Shaping a nanobody against a PilZ domain protein

A proline sits midway along a strand of the target, offering a nonpolar ring and a backbone oxygen to anything that approaches. The target is a PilZ domain-containing protein from Methylobacterium, possibly just one domain of it, and the binder is a nanobody. Nothing here is measured in a laboratory: structures and binding effects alike are computed predictions.

Target sequence: MNERRIDERRRKDEAGLIAIDEHTTLPCIIYDISASGVRLILPETALVPDTFILHSACIEGIEVCRVVWRSDETIGATFSRTAA

Starting nanobody: QVQLVESGGGLVQTGGSLRLSCAASGRTIILYSMGWFRQAPGKEREFVSSISPLDDSTFYANSVKGRFTISRDNAKNTVYLQMNSLKAEDTAVYYCAALYGVNVNFEDNLGRLYWGQGTQVTVSS

Computed backbone of the complex, before any changes:
């Protein structure tokens, strides 16, 4: 099998920032990313509202995300597709 | 559910150096703001230094700038405070603290802090 195939939708393990309000920003790890959404790792998922803004180097610009599911340490979210 | 254990305290002469360590367990510190506080006898606990998650931005109280350096090693889940050019007024119990968030003011979030037990630093002539 050709190992040089691009795994662009594979896990990235990159840092992200979640904007909660004007004075609160929560860091997270982007576990993986696809065209339609992300999975995030963070210690206190209950602090994140159902709609949030995500910043990261692996996301061009700012993304508006909507929570699809959450666990104690993980959030699955979709992009709302309305760029800034 | 983060547990913090400080070590590296002790007796050191004025002008000497000491490195404190804060080992974290229960959860990785990669997403936590980590800080050091100190409390001398008869005084209130005071901020010494902090380091933000992700970009590792550092902050220092004016009394320690240029002498103390905070750092972190996420692979070892440990935060360090390198203390150089120690003075008698640096004598205190030093505490490690952790807070989930970026750009957080530890003193405004006291109910969300995880604290270590403290380690004694004594600077003598």
């Amino acid at each position: 099998m050709n190992e040089r195939r691009i795994d662009e939708r594979r896990r990235k393990d990159e840092a992200g920032l979640i904007a909660i309000d004007e004075h609160t920003t929560l860091p997270c790890i982007i576990y993986d990313i696809s065209a339609s959404g992300v999975r995030l790792i963070l210690p206190e998922t209950a602090l994140v509202p159902d709609t949030f803004i995500l910043h990261s180097a692996c996301i061009e610009g700012i993304e508006v995300c909507r929570v699809v599911w959450r666990s104690d340490e993980t959030i699955g979210a979709t992009f709302s597709r309305t760029a800034a | 559910q983060v547990q913090l254990v400080e070590s590296g305290g002790g007796l050191v002469q004025t002008g000497g150096s000491l490195r404190l360590s804060c080992a974290a367990s229960g959860r990785t510190i990669i997403l936590y703001s980590m800080g050091w506080f100190r409390q001398a006898p008869g005084k209130e606990r005071e901020f010494v230094s902090s380091i933000s998650p992700l970009d590792d931005s550092t902050f220092y109280a004016n009394s320690v700038k240029g002498r103390f350096t905070i750092s972190r090693d996420n692979a070892k889940n440990t935060v360090y405070l390198q203390m150089n050019s120690l003075k008698a007024e640096d004598t205190a119990v030093y505490y490690c603290a952790a807070l989930y968030g970026v750009n957080v003011n530890f003193e405004d979030n006291l109910g969300r802090l995880y604290w270590g037990q403290g380690t004694q630093v004594t600077v003598s002539s």

Residues are numbered sequentially along each chain, not by an antibody scheme. The proline is the target's Pro27, and all mutations are in the nanobody.

What does p.Leu31Ile+p.Arg112Gln do to the starting design? Predicted affinity decreases sharply. Leu31, in CDR1, rests against the target's Pro27, Cys28, Ile29, Leu42 and Pro43, while Arg112, in CDR3, only grazes its Glu44 and Leu47. The mutant has no reliable placement. Isoleucine branches closer to the backbone and may fit this patch badly, but the two mutations cannot be judged separately.

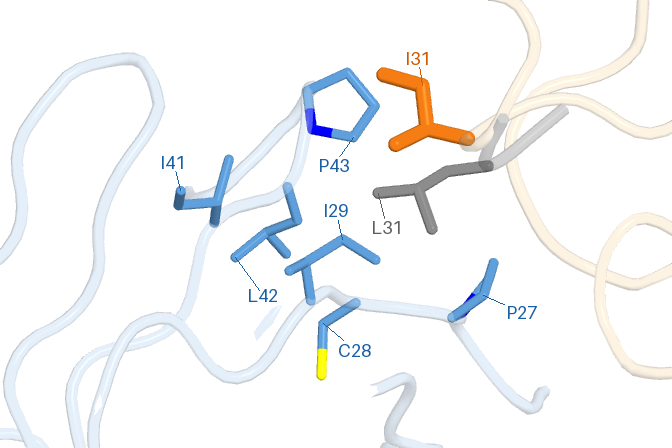
Overlay of p.Leu31Ile on the earlier pose near target Pro27, Ile29 and Leu42, with the old side chain gray, the new one orange and target residues blue. Throughout, dashed lines are the polar contacts of just the one model drawn; the text counts only contacts that most of the models share.

How does p.Tyr100Phe, in CDR3, compare? It is far less likely to bind, by the model. Tyr100 lies against the target's Leu26, Pro27, Leu42, Pro43, Glu44 and Leu47 and hydrogen-bonds to the Pro27 backbone. With phenylalanine, the model cannot settle on a complex. Only the hydroxyl is removed, which suggests that it helps hold the ring in place.

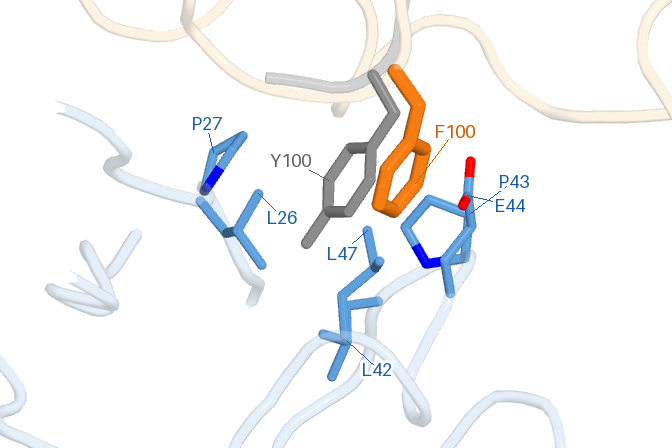
Overlay of p.Tyr100Phe on the earlier pose near target Leu26, Pro27 and Leu47.

What about p.Tyr32Ile, in CDR1? The result is a much poorer predicted binder. Tyr32 leans on the target's Pro43, and no dependable pose remains with isoleucine. Aromatic faces stack well on proline, which a branched aliphatic side chain probably cannot imitate.

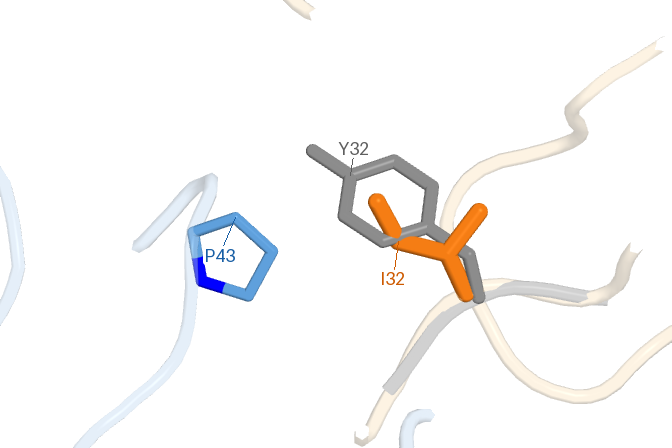
Overlay of p.Tyr32Ile on the earlier pose beside target Pro43.

Where does p.Tyr100Met lead? This design is predicted to bind far more weakly, and its position on the target is uncertain. Methionine is hydrophobic and flexible, but it offers neither tyrosine's flat face nor a donor for the target's Pro27 backbone.

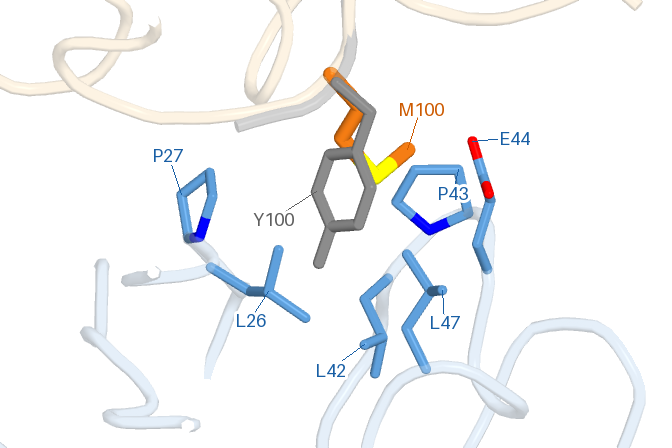
Overlay of p.Tyr100Met on the earlier pose near target Pro27, Leu42 and Leu47.

How does p.Tyr32Phe fare? It is inferior by the score. Phe32 still meets the target's Pro43, so the ring seems enough to preserve the pose that isoleucine loses. The hydroxyl apparently adds something too, though the contacts here do not show what.

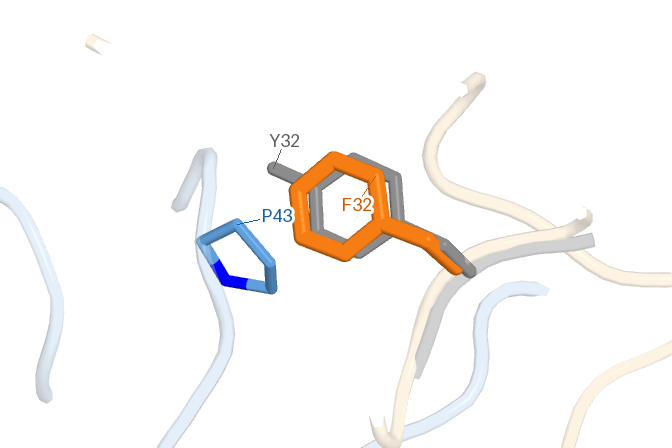
Close-up of p.Tyr32Phe beside target Pro43.

What follows from p.Leu31Val+p.Tyr100Lys? Predicted affinity falls steeply, and no convincing complex forms. Valine shortens the reach toward the target's Ile29 and Leu42, while lysine brings a charge into the largely nonpolar space Tyr100 fills. Either could be responsible. The starting design remains the best design so far.

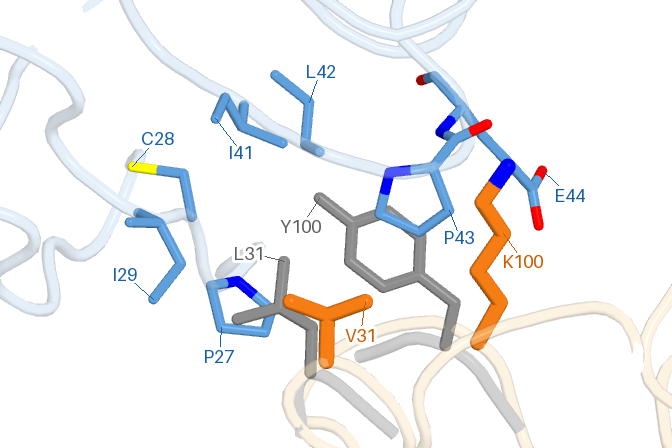
Overlay of p.Leu31Val+p.Tyr100Lys on the earlier pose near target Pro27, Ile29, Leu42 and Glu44.

What does p.Asn109His+p.Leu110Ser do, further along CDR3? The design is more likely to bind, by the model, and becomes the best design so far. Neither position keeps a steady hold on the target, before or after. Elsewhere, the nanobody's Arg27 gains a salt bridge with target Asp72 and stops packing against Glu73. An indirect effect on loop shape is plausible, but neither mutation can be credited alone.

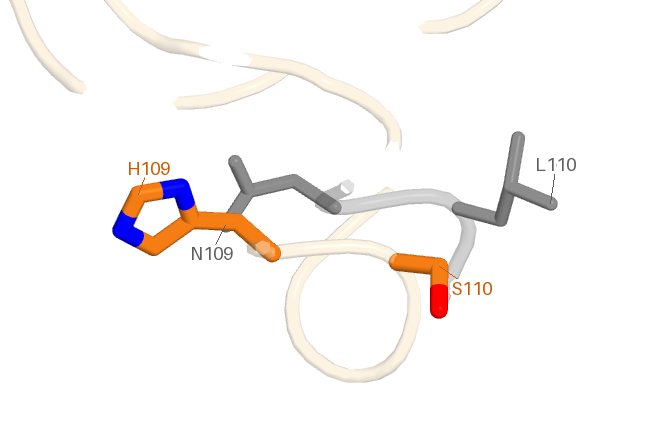
Close-up of p.Asn109His+p.Leu110Ser, with no target residue near enough to be drawn.

With that pair in place, what does p.Leu31Phe do? Predicted affinity is about the same, and the mutation is not kept. Phe31 retains the leucine's partners and also reaches the target's Ile41. The patch appears to have room for a ring without rewarding it.

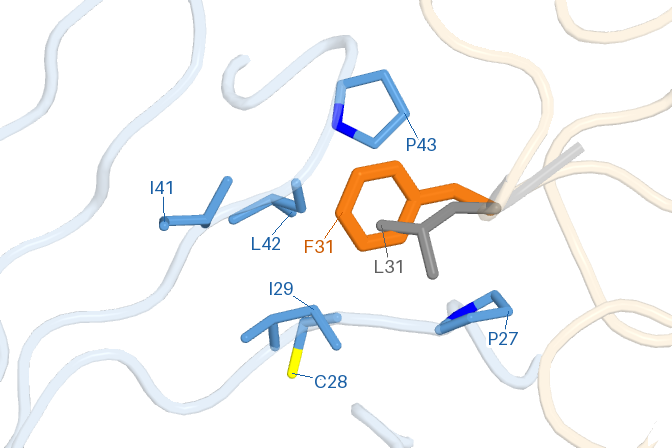
Close-up of p.Leu31Phe among target Pro27, Ile29, Ile41 and Leu42.

And p.Tyr100Val? It gives a poorer predicted binder. Of the tyrosine's target partners, Val100 keeps only Glu44 and Leu47, losing the hydrogen bond to Pro27, and the nanobody's Arg27 leaves target Pro43. Meanwhile, Ser110 hydrogen-bonds to the target's Asp21 and Thr24, and Tyr114 meets its Glu44. These contacts seem not to repay the loss. A pose survives, unlike with phenylalanine or methionine, but the parent design differs too.

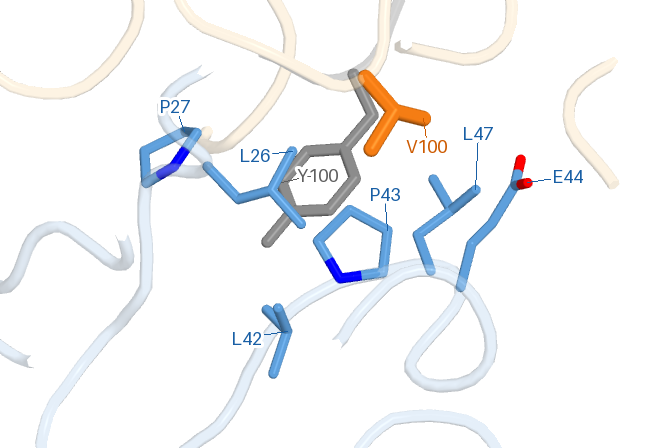
Close-up of p.Tyr100Val with target Pro27, Glu44 and Leu47.

What comes of p.Leu113Ala, late in CDR3? Predicted affinity increases, making this the best design so far. Neither leucine nor alanine touches the target consistently, so contacts do not explain the gain. A smaller side chain may let the loop settle more comfortably.

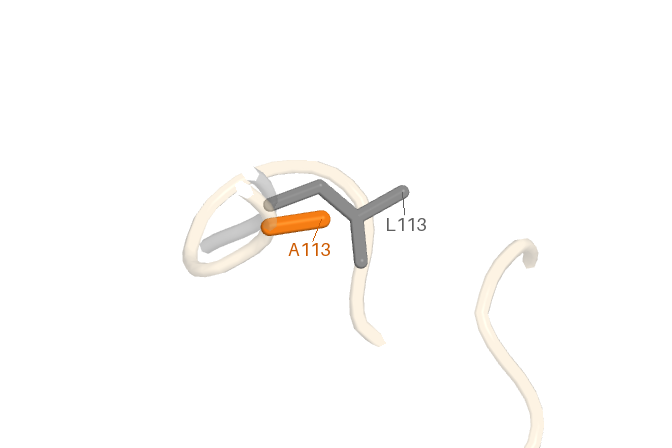
Close-up of p.Leu113Ala, with no target residue near enough to be drawn.

How does p.Leu31Phe behave alongside Ala113? The design is about as likely to bind, by the model, so Leu31 stays. The ring again adds the target's Ile41, while Leu54 in CDR2 loses touch with target Ala15. Touching more residues need not improve a prediction.

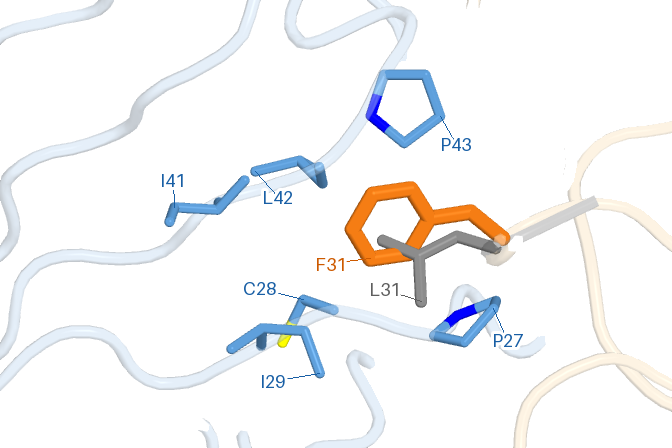
Close-up of p.Leu31Phe with target Cys28, Ile41, Leu42 and Pro43.

What happens with p.Gly101Asn, in CDR3? The design is predicted to bind more tightly and is now the best design so far. Gly101 merely brushes the target's Thr25, Leu26 and Pro27, whereas Asn101 hydrogen-bonds to the backbone of His23 and Thr25 and rests on Thr24. The nanobody's Asn103 also meets target His23 and its Tyr114 bonds to target Glu44, although Arg112 leaves target Leu47. A short amide can both donate and accept hydrogen bonds, which probably suits this exposed backbone.

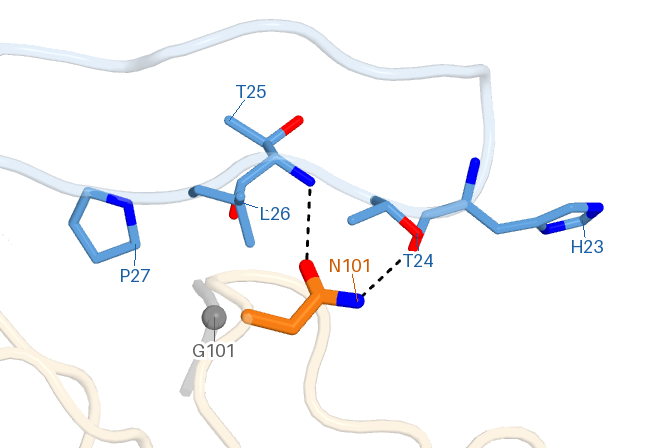
Close-up of p.Gly101Asn beside target His23, Thr24 and Thr25.

What if that position changes again, with p.Asn101Arg? Predicted affinity decreases, so Asn101 stays. Arg101 still touches the target's Thr24, but the backbone hydrogen bonds vanish, as does the packing of Asn103 on target His23. Arginine is likely too long to put its polar end where the amide sits.

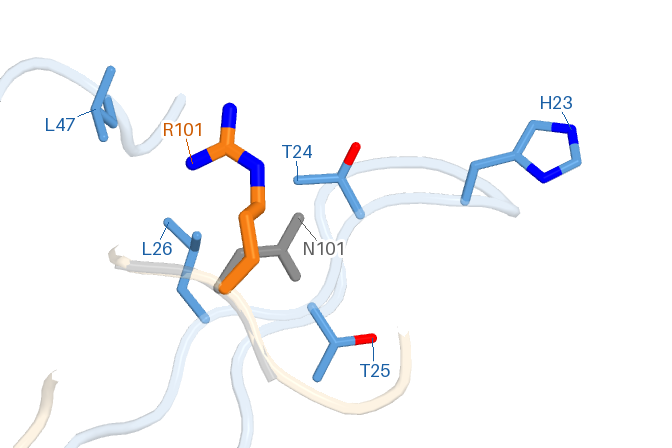
Close-up of p.Asn101Arg near target His23, Thr24 and Thr25.

What is the effect of the reversal p.His109Asn? The design is roughly level by the score, and His109 is retained. Neither residue has a lasting target contact. Histidine seems dispensable here, hinting that Ser110 matters more in the earlier pair, though other positions have changed since.

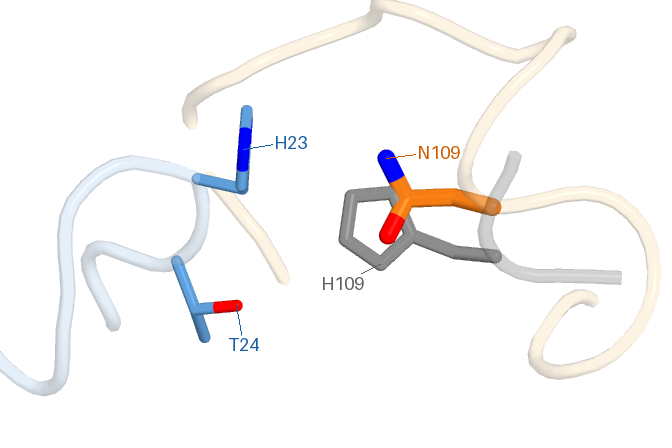
Close-up of p.His109Asn near target His23 and Thr24.

How does p.Tyr100Trp+p.Tyr114Leu turn out? It is less likely to bind, by the model. Trp100 keeps all the tyrosine's partners and the hydrogen bond to target Pro27, presumably through its ring NH. Leu114 cannot make Tyr114's hydrogen bond to target Glu44, and Tyr32 loses its own bond to that glutamate, while Arg27 gains one to the target's Pro43 backbone. Leaving Glu44 without these donors may be the cost, but tryptophan's bulk could also contribute.

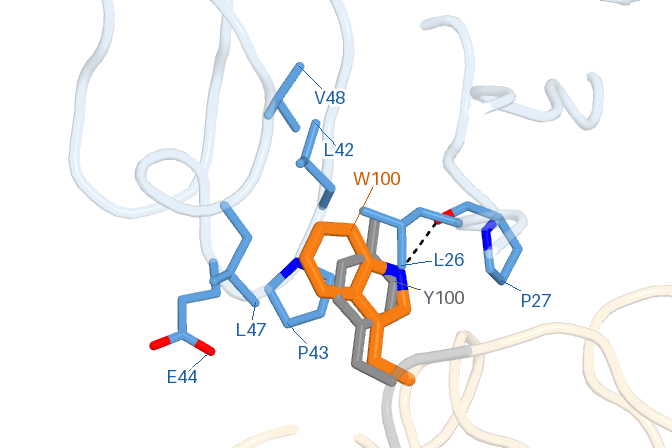
Close-up of p.Tyr100Trp among target Pro27, Leu42, Glu44 and Leu47.

What does p.Val102Ile bring to CDR3? Predicted affinity hardly moves, and valine stays. Both residues touch the target's Thr25 and pair with it backbone to backbone, a bond that needs no particular side chain. Ile102 loses contact with target Pro27, and Asn103 no longer packs against target His23, apparently at little cost.

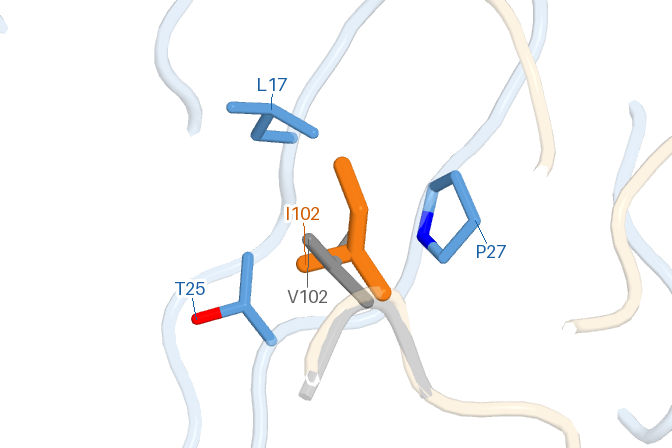
Close-up of p.Val102Ile near target Leu17, Thr25 and Pro27.

The best design overall carries p.Gly101Asn+p.Asn109His+p.Leu110Ser+p.Leu113Ala. It is a far better predicted binder than the start, with a confidently modelled interface.

Final nanobody: QVQLVESGGGLVQTGGSLRLSCAASGRTIILYSMGWFRQAPGKEREFVSSISPLDDSTFYANSVKGRFTISRDNAKNTVYLQMNSLKAEDTAVYYCAALYNVNVNFEDHSGRAYWGQGTQVTVSS

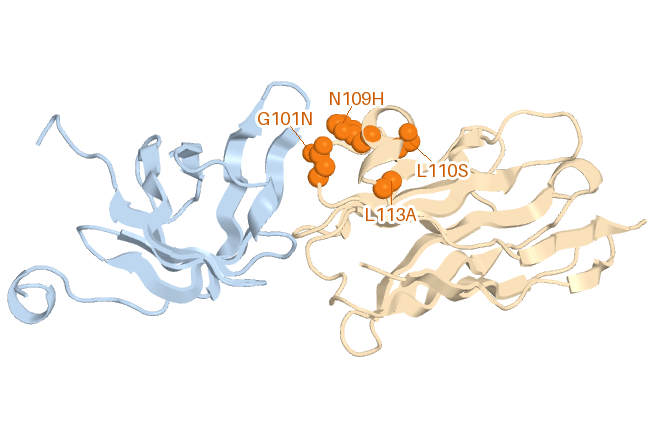
The whole final complex, with the target pale blue, the nanobody pale orange and side chains that differ from the start as orange spheres.

What, then, does this target want? The predictions favor covering the nonpolar surface around its Pro27, Leu42 and Pro43. On the nanobody, that means leucine or phenylalanine at 31, tyrosine at 32, and at 100 a ring that can donate a hydrogen bond, with tyrosine the best supported. Pro53 and Leu54 complete the cover over target Pro27.

Around that core, the predictions favor polar partners. The nanobody's Asn101, Asn103 and the backbone of valine at 102, where isoleucine also serves, engage the target backbone at His23 and Thr25. Its Tyr32 and Tyr114 bond to target Glu44, and its Arg27 pairs with target Asp72 and Glu73. Away from the interface, alanine at 113 is favored, and perhaps serine at 110.

The models argue against phenylalanine, methionine or valine at 100, isoleucine or phenylalanine at 32, and arginine at 101. Isoleucine or valine at 31, lysine or tryptophan at 100, glutamine at 112 and leucine at 114 appear only in poorer-scoring pairs, so they call for caution without being individually ruled out.